Student: An exposed tryptophan is the first thing I notice on this target, a DUF5329 family protein from Algiphilus sp. It sits on a helix with several arginines nearby. How does a small helical binder of 68 residues deal with a surface like that? Here are the two starting sequences.
Target: MRRLRWGLLALILIVPPSAAAPVEEIRALIEDVAASDCRFYRNGEWHTAEAAAAHLRRKLRIARWMGRSGTAEDFIEQAGSRSSVSGERYRVQCTDEAPRDSADWLRELLRAVRATDDAGAAAR
Starting binder: SERERRFREFKRRIQRELSRRLSSGRPFDFSRFEADARRRFEARFGAGQADRVLPPPSNAPEDLYQRQ

Computed backbone of the complex, before any changes:
């Protein structure tokens, strides 16, 4: 015997998915850059993953001093995409594959960061 | 509050100084810039007050900043 119950219009405390603050997402992104097996092209030179991460940390610190706040996507576009000196786009090469656009690669990394956060929030 | 207004005014002054250095295109030591700004803040407003207002200090070695 199935009873049709009035669903309570219970006040559902909607807890949004645990989203890391934009700064924490950017820090996680930079740590993944540092831990990568990639090299990073900037202004005519290839740099190690650690040098690329240090470069991005410096840009994040400057942005914070300037009172800039924004999403991790904003940071990738503004700081991780191209040289302000040459206008040349940054590139990344992981393994023996052809170099890629760094901003596109960083956006893939950001999606992975967010997928991990979503899994952690669901488990909690 | 009047204290918060004075903090914001000081921070805007620092931001203008940083903007001028960035626009000049000349290399400068950003870690030293940060440390100097913190010292100046503490001299004006008291020890320990900077953590409420300024970004935390970097543990990175001193390094020249150039636009890249």
């Amino acid at each position: 015997m199935r009873r049709l119950r009035w669903g309570l219009l219970a006040l559902i405390l909607i807890v949004p998915p645990s989203a890391a603050a934009p700064v924490e997402e950017i820090r996680a992104l930079i740590e993944d850059v540092a831990a990568s097996d990639c090299r990073f092209y900037r202004n005519g030179e290839w740099h190690t993953a650690e040098a690329a991460a240090a470069h991005l940390r410096r840009k994040l610190r400057i942005a914070r001093w300037m009172g800039r706040s924004g999403t991790a996507e904003d940071f990738i576009e503004q700081a991780g995409s191209r040289s302000s000196v040459s206008g040349e786009r940054y590139r990344v090469q992981c393994t023996d594959e052809a170099p890629r656009d760094s901003a596109d690669w960083l956006r893939e990394l950001l999606r992975a960061v967010r997928a991990t956060d979503d899994a952690g929030a669901a488990a909690r | 509050s009047e204290r918060e207004r004075r903090f914001r005014e000081f921070k805007r002054r620092i931001q203008r100084e940083l903007s001028r250095r960035l626009s000049s295109g000349r290399p400068f030591d950003f870690s030293r810039f940060e440390a100097d700004a913190r010292r100046r803040f503490e001299a004006r407003f008291g020890a320990g007050q900077a953590d409420r207002v300024l970004p935390p200090p970097s543990n990175a070695p001193e390094d020249l900043y150039q636009r890249q």

Tutor: That tryptophan is the target's W65, and the starting binder surrounds it. From the binder's helix 1, I14, Q15 and L18 touch it; from helix 2, F30, E34 and A37; from the loop that follows, L54 and P55. Around this greasy center the target is basic, with R58, R61 and R64 on helices and R42 on a strand. The binder's E34 pairs with R61, its D63 pairs with R58, and its Q68 hydrogen-bonds to R42. Keep in mind that these structures and outcomes are all computed, not measured, so real binding could turn out differently. The starting binder is our first baseline.

Student: The first candidate makes two swaps, Q15→E on helix 1 and L54→A in the loop. What happens?

Tutor: Its predicted affinity is much lower, so the baseline stays. In the baseline, the side chain of Q15 hydrogen-bonds to the backbone of target W65 and rests against M66, while L54 covers W65. The model can't place this variant with confidence, so its new contacts can't be read. Glutamate is as long as glutamine but charged, and alanine gives W65 less to lean on; either could plausibly hurt, and the pair doesn't tell us which does.

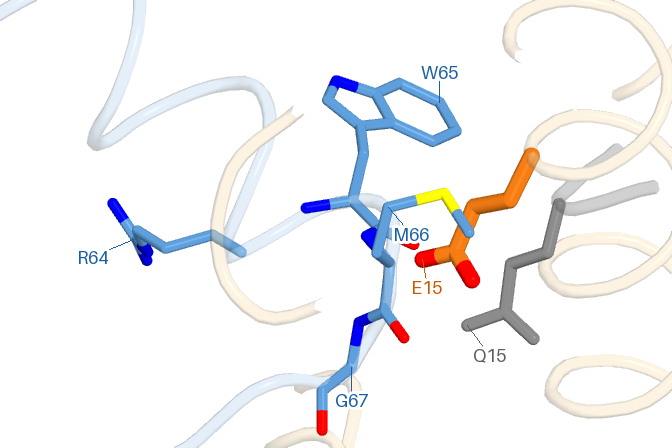
Q15→E near target residues R64, W65, M66 and G67, with the old side chain gray, the new one orange and the target's residues blue. In every panel, a dashed line is a polar contact in that particular model; some don't hold up in repeat predictions, and the text doesn't count them.

Student: Next is a single loop swap, P55→G.

Tutor: By the model, this candidate is less likely to bind, and the baseline is kept. P55 lies against target R64 and W65. Glycine has no side chain to do that, and it makes no steady contact with the target. The pose also shifts, and the binder's Q68 loses its hydrogen bond to target R42. Losing the proline's nonpolar surface beside W65 is probably part of the cost.

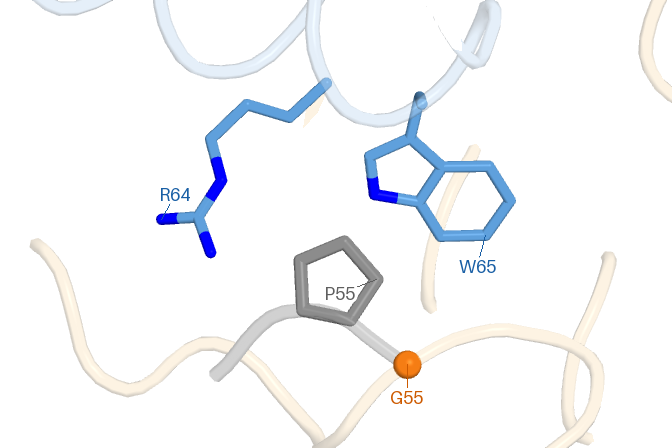
P55→G beside target residues R64 and W65.

Student: Then Q15→T, on its own this time.

Tutor: Much lower predicted affinity, and no change of baseline. Q15 is the residue that both bonds to the backbone of W65 and covers M66. Threonine is polar too, but shorter, so it may not manage both jobs. That is an inference, because the variant has no trustworthy pose to check it against.

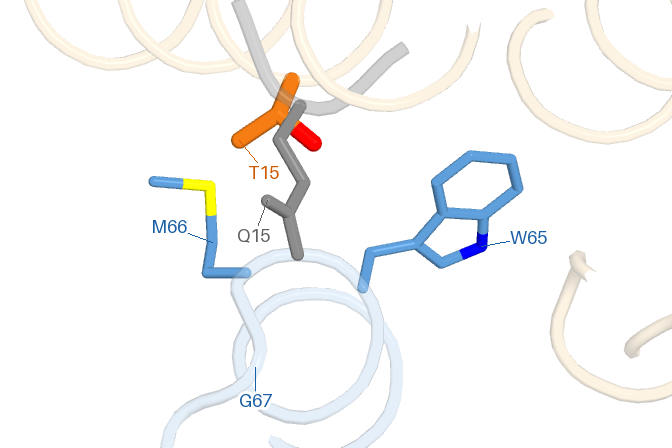
Q15→T near target residues W65, M66 and G67.

Student: What about three swaps together: E34→A on helix 2, with Y65→P and Q68→N near the end of the chain?

Tutor: The model rates this candidate far less likely to bind, so the baseline holds. All three residues work in the baseline. E34 forms a salt bridge with target R61 and a hydrogen bond with W65, Y65 lies over R58 and I62, and Q68 bonds to R42 and, through its own backbone, to Y90. Alanine certainly removes the negative charge facing R61, which is a likely cost, but the three swaps can't be separated, and the predicted pose is too uncertain to show what replaced those contacts.

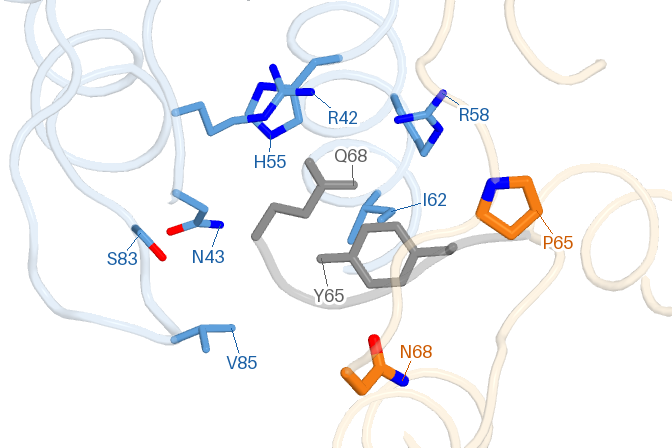
Y65→P and Q68→N near target residues R42, N43, H55, R58, I62, S83 and V85.

Student: Now two swaps on helix 1, K11→A and L18→E.

Tutor: Predicted affinity drops a long way, and the baseline is unchanged. K11 makes only slight contact with target W65, whereas L18 packs against both W65 and M66. A charged glutamate is a poor match for those two nonpolar neighbors, so L18→E is the natural suspect, though nothing here isolates it. The variant's own contacts remain unknown for lack of a reliable pose.

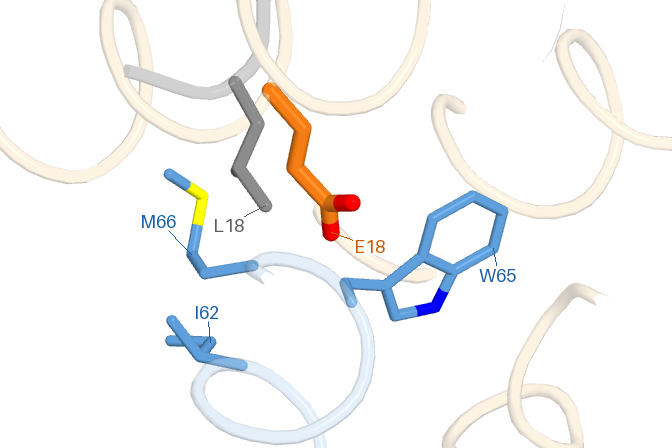
L18→E near target residues I62, W65 and M66.

Student: The next candidate has two loop swaps, P57→V and D63→E.

Tutor: Predicted affinity is higher, so both swaps are carried forward and this becomes the baseline. The contacts don't really explain it. Position 57 has no steady contact with the target before or after. Glutamate keeps the salt bridge to target R58, as expected from a side chain of the same charge. L18 even loses its contact with W65, though it still touches M66. Which swap helps is left open.

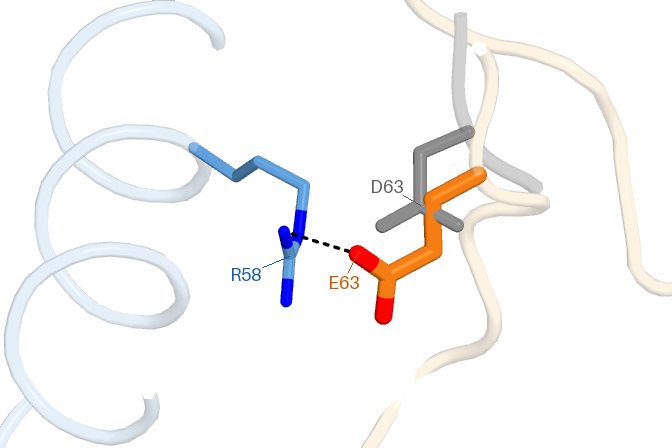
D63→E beside target residue R58.

Student: With V57 and E63 in place, try A37→I on helix 2.

Tutor: By the model, binding becomes far less likely, and the baseline remains. The small A37 sits directly against target W65. Isoleucine is just as nonpolar but much bulkier, so crowding is a reasonable guess. It can't be confirmed, since the model settles on no dependable arrangement for this variant.

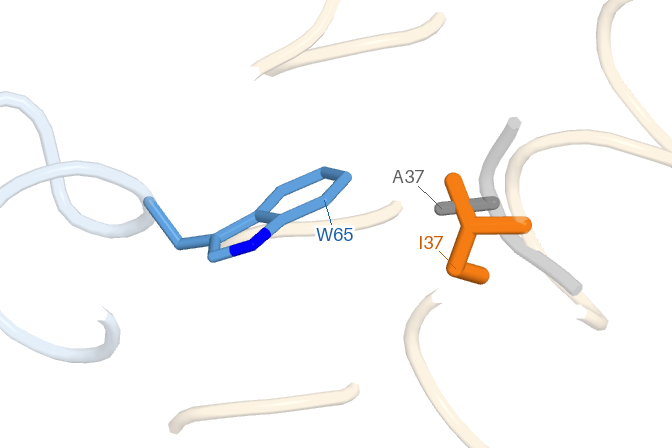
A37→I beside target residue W65.

Student: Then L18→V comes with E63→Y.

Tutor: This one falls far below the baseline in predicted affinity and is dropped. L18 covers target M66, and valine is a smaller version of the same kind of side chain. E63 holds the salt bridge to R58, and tyrosine carries no negative charge to replace it. The lost charge is a plausible cause, the smaller side chain another, and without a confident pose the two can't be told apart.

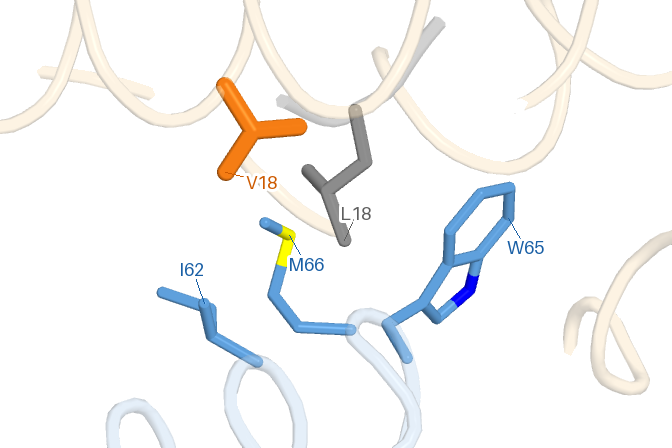
L18→V near target residues I62, W65 and M66.

Student: And L18→F alone?

Tutor: Much less likely to bind, the model says, and the baseline is unaltered. Phenylalanine is nonpolar, so polarity isn't the issue at this spot against M66. It is larger than leucine, and the space may not accept the extra bulk. Again, the predicted pose is too unsure to show where the ring goes.

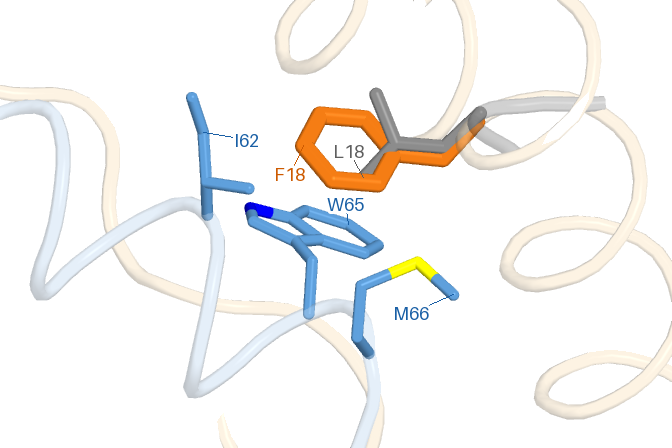
L18→F near target residues I62, W65 and M66.

Student: Back to position 15, with Q15→D.

Tutor: A large drop in predicted affinity, so the baseline stands. Aspartate is both shorter than glutamine and negatively charged, and either difference could disturb the bond to the backbone of W65 and the packing on M66. How it actually sits can't be read from the prediction.

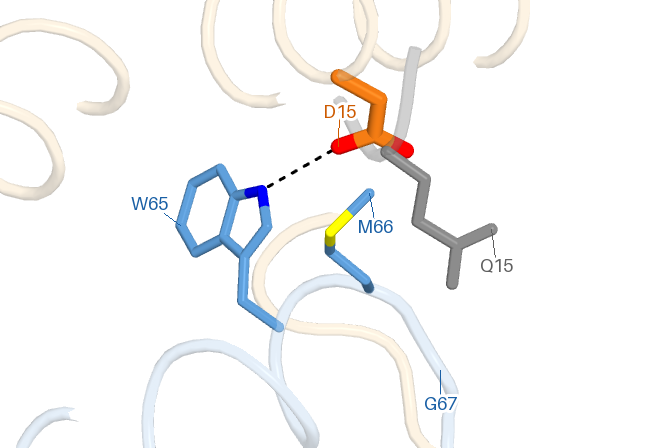
Q15→D near target residues W65, M66 and G67.

Student: Suppose Q15→N is paired with F30→L on helix 2.

Tutor: The model puts this pair far lower in predicted affinity, and neither swap is kept. Asparagine has glutamine's amide on a shorter side chain, so reach may matter at position 15. F30 packs on target R61, I62 and W65, and leucine gives up its aromatic ring. The result belongs to the pair, and there is no solid pose to divide the blame.

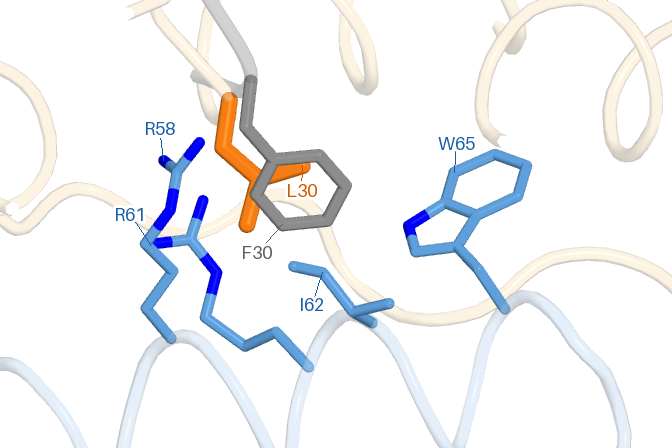
F30→L near target residues R58, R61, I62 and W65.

Student: What does F30→I do by itself?

Tutor: It raises predicted affinity, and I30 joins V57 and E63 in the new baseline. Isoleucine keeps the contacts with target R61 and I62 but gives up the one with W65. Elsewhere, the binder's L18 gains contact with I62, and its S31 gains a hydrogen bond to R61. Those gains may outweigh the loss, so an aromatic ring doesn't seem essential at position 30.

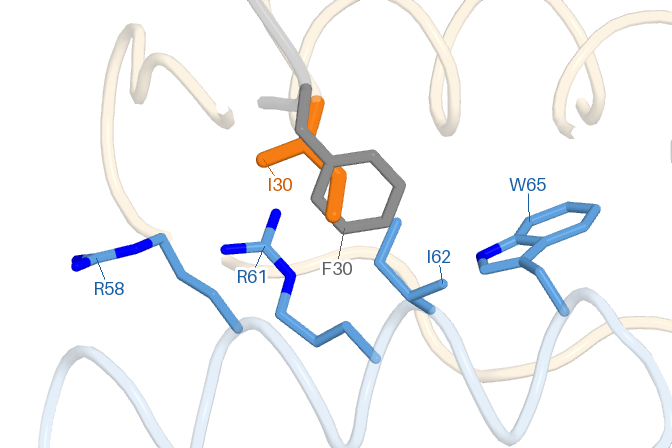
F30→I near target residues R58, R61, I62 and W65.

Student: Three swaps next: E34→D and A37→L on helix 2, and P56→K in the loop.

Tutor: Binding is predicted to be far less likely, and the baseline doesn't move. E34 bonds to target R61 and W65, A37 lies on W65, and P56 lies on R64. Lysine would bring a positive charge near the positive R64, which is one likely problem. The shorter acid and the bulkier leucine may be others, but the model gives no firm pose and the swaps aren't separated.

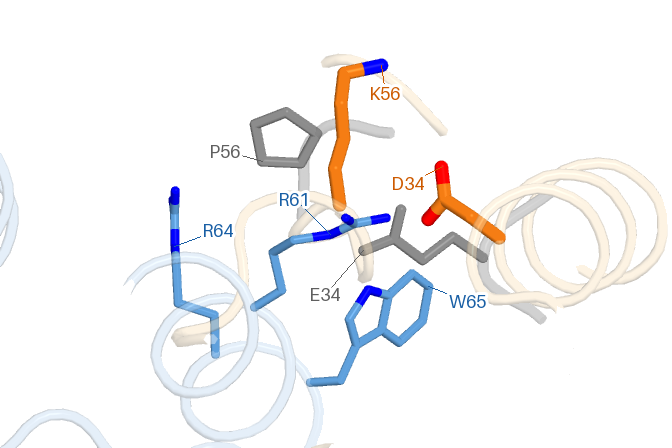
E34→D and P56→K near target residues R61, R64 and W65.

Student: How about S19→A, a single swap on helix 1?

Tutor: Predicted affinity is about level with the baseline, which therefore stays as it was. S19 only grazes target M66, and alanine does the same. With so little contact at stake, a small change in polarity seems to matter little.

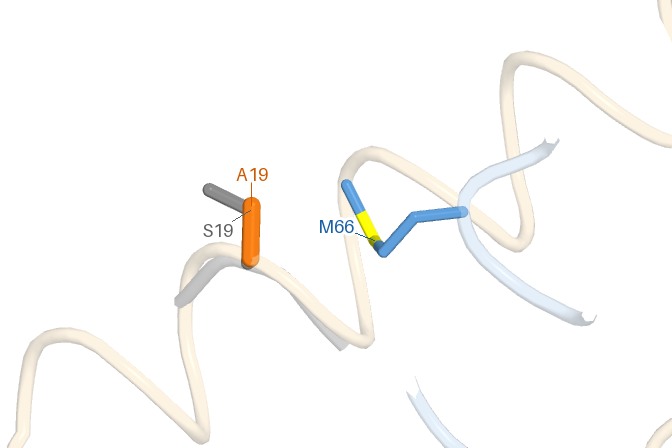
S19→A beside target residue M66.

Student: Now S19→A returns, along with I30→L and E63→D.

Tutor: This candidate is more likely to bind, by the model, and all three swaps enter the baseline. L30 touches target R58 as well as R61 and I62. In the previous baseline, E63 was paired with R61; D63 now pairs with both R58 and R61. There are losses too: L18 no longer touches I62, and the backbone bond from Q68 to N43 is gone. Since S19→A alone changed almost nothing, the gain more likely comes from the other two, though they aren't tested apart.

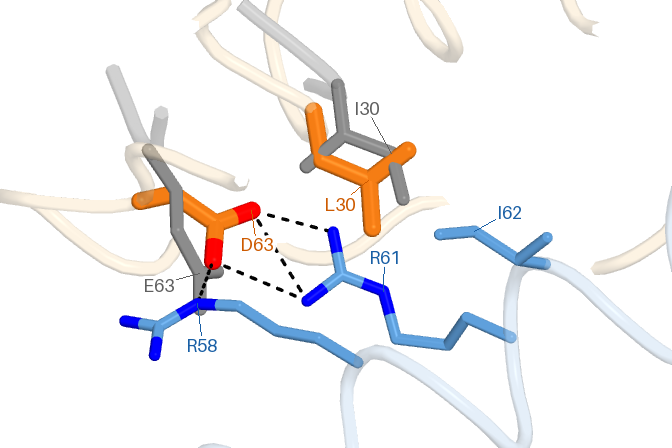
I30→L and E63→D near target residues R58, R61 and I62.

Student: And R32→A, D63→S and Q68→N together?

Tutor: Predicted affinity is much lower, and the baseline is retained. R32 has no steady contact with the target, before or after. S63 loses the salt bridges to R58 and R61, as an uncharged side chain must, and that is a likely cost even though the neighboring E62 now pairs with R61. N68 trades its hold on R42 for contacts with N43, K59, S83 and S84. The binder's Y65 also loses I62, and its R67 loses a bond to the backbone of S84. The swaps' shares can't be split.

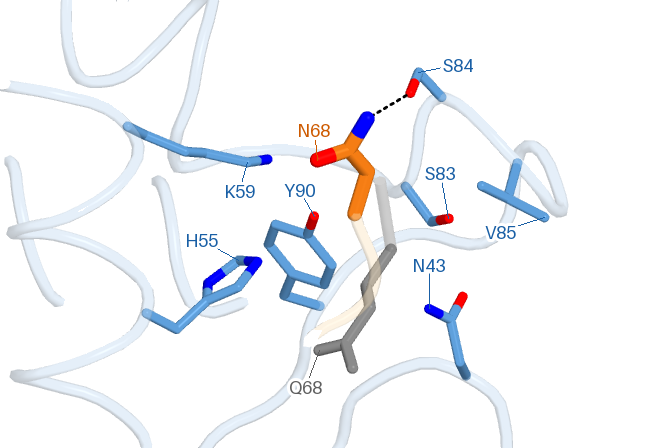
Q68→N near target residues N43, H55, K59, S83, S84, V85 and Y90.

Student: So where does the baseline end up?

Tutor: It differs from the starting binder by S19→A, F30→L and P57→V, with position 63 back to aspartate. Its predicted affinity is much higher than the starting binder's.
Final binder: SERERRFREFKRRIQRELARRLSSGRPFDLSRFEADARRRFEARFGAGQADRVLPPVSNAPEDLYQRQ

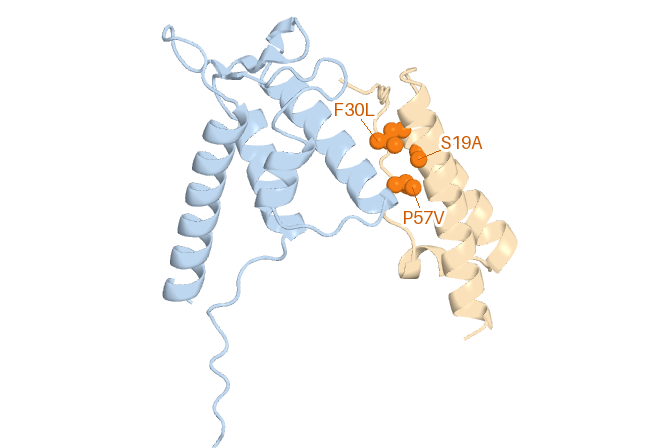
The whole final complex, with the target pale blue, the binder pale orange and the side chains that differ from the start shown as orange spheres.

Student: What does this target want from a binder, then?

Tutor: Above all, the predictions favor a close, mostly nonpolar fit around W65. At position 15 they favor glutamine: E, T, D and N all do much worse, though E and N came with other swaps. At 18 they favor leucine over the larger F, and probably over V and E, which were tested in company. At 37 they favor small alanine; isoleucine alone is costly, and leucine fails within a group. Proline at 55 is favored over glycine.

Position 30 wants a nonpolar side chain, but not necessarily an aromatic one. Isoleucine helps alone, and leucine appears in the final design despite failing earlier beside Q15→N.

Against the arginines, the predictions favor acids. Either D or E at 63 can pair with them, while Y and S fare badly in combinations. E34 also looks worth keeping, although neither A nor D was tried there alone. The same caution applies to L54, P56, Y65 and Q68, whose replacements were only tested in groups.

What to avoid is extra bulk against W65, charge where leucine meets W65 and M66, and the loss of the acid facing R58 and R61. Positions with little or no contact, such as 19, leave more freedom, and P57→V is a reminder that contacts don't account for every predicted gain.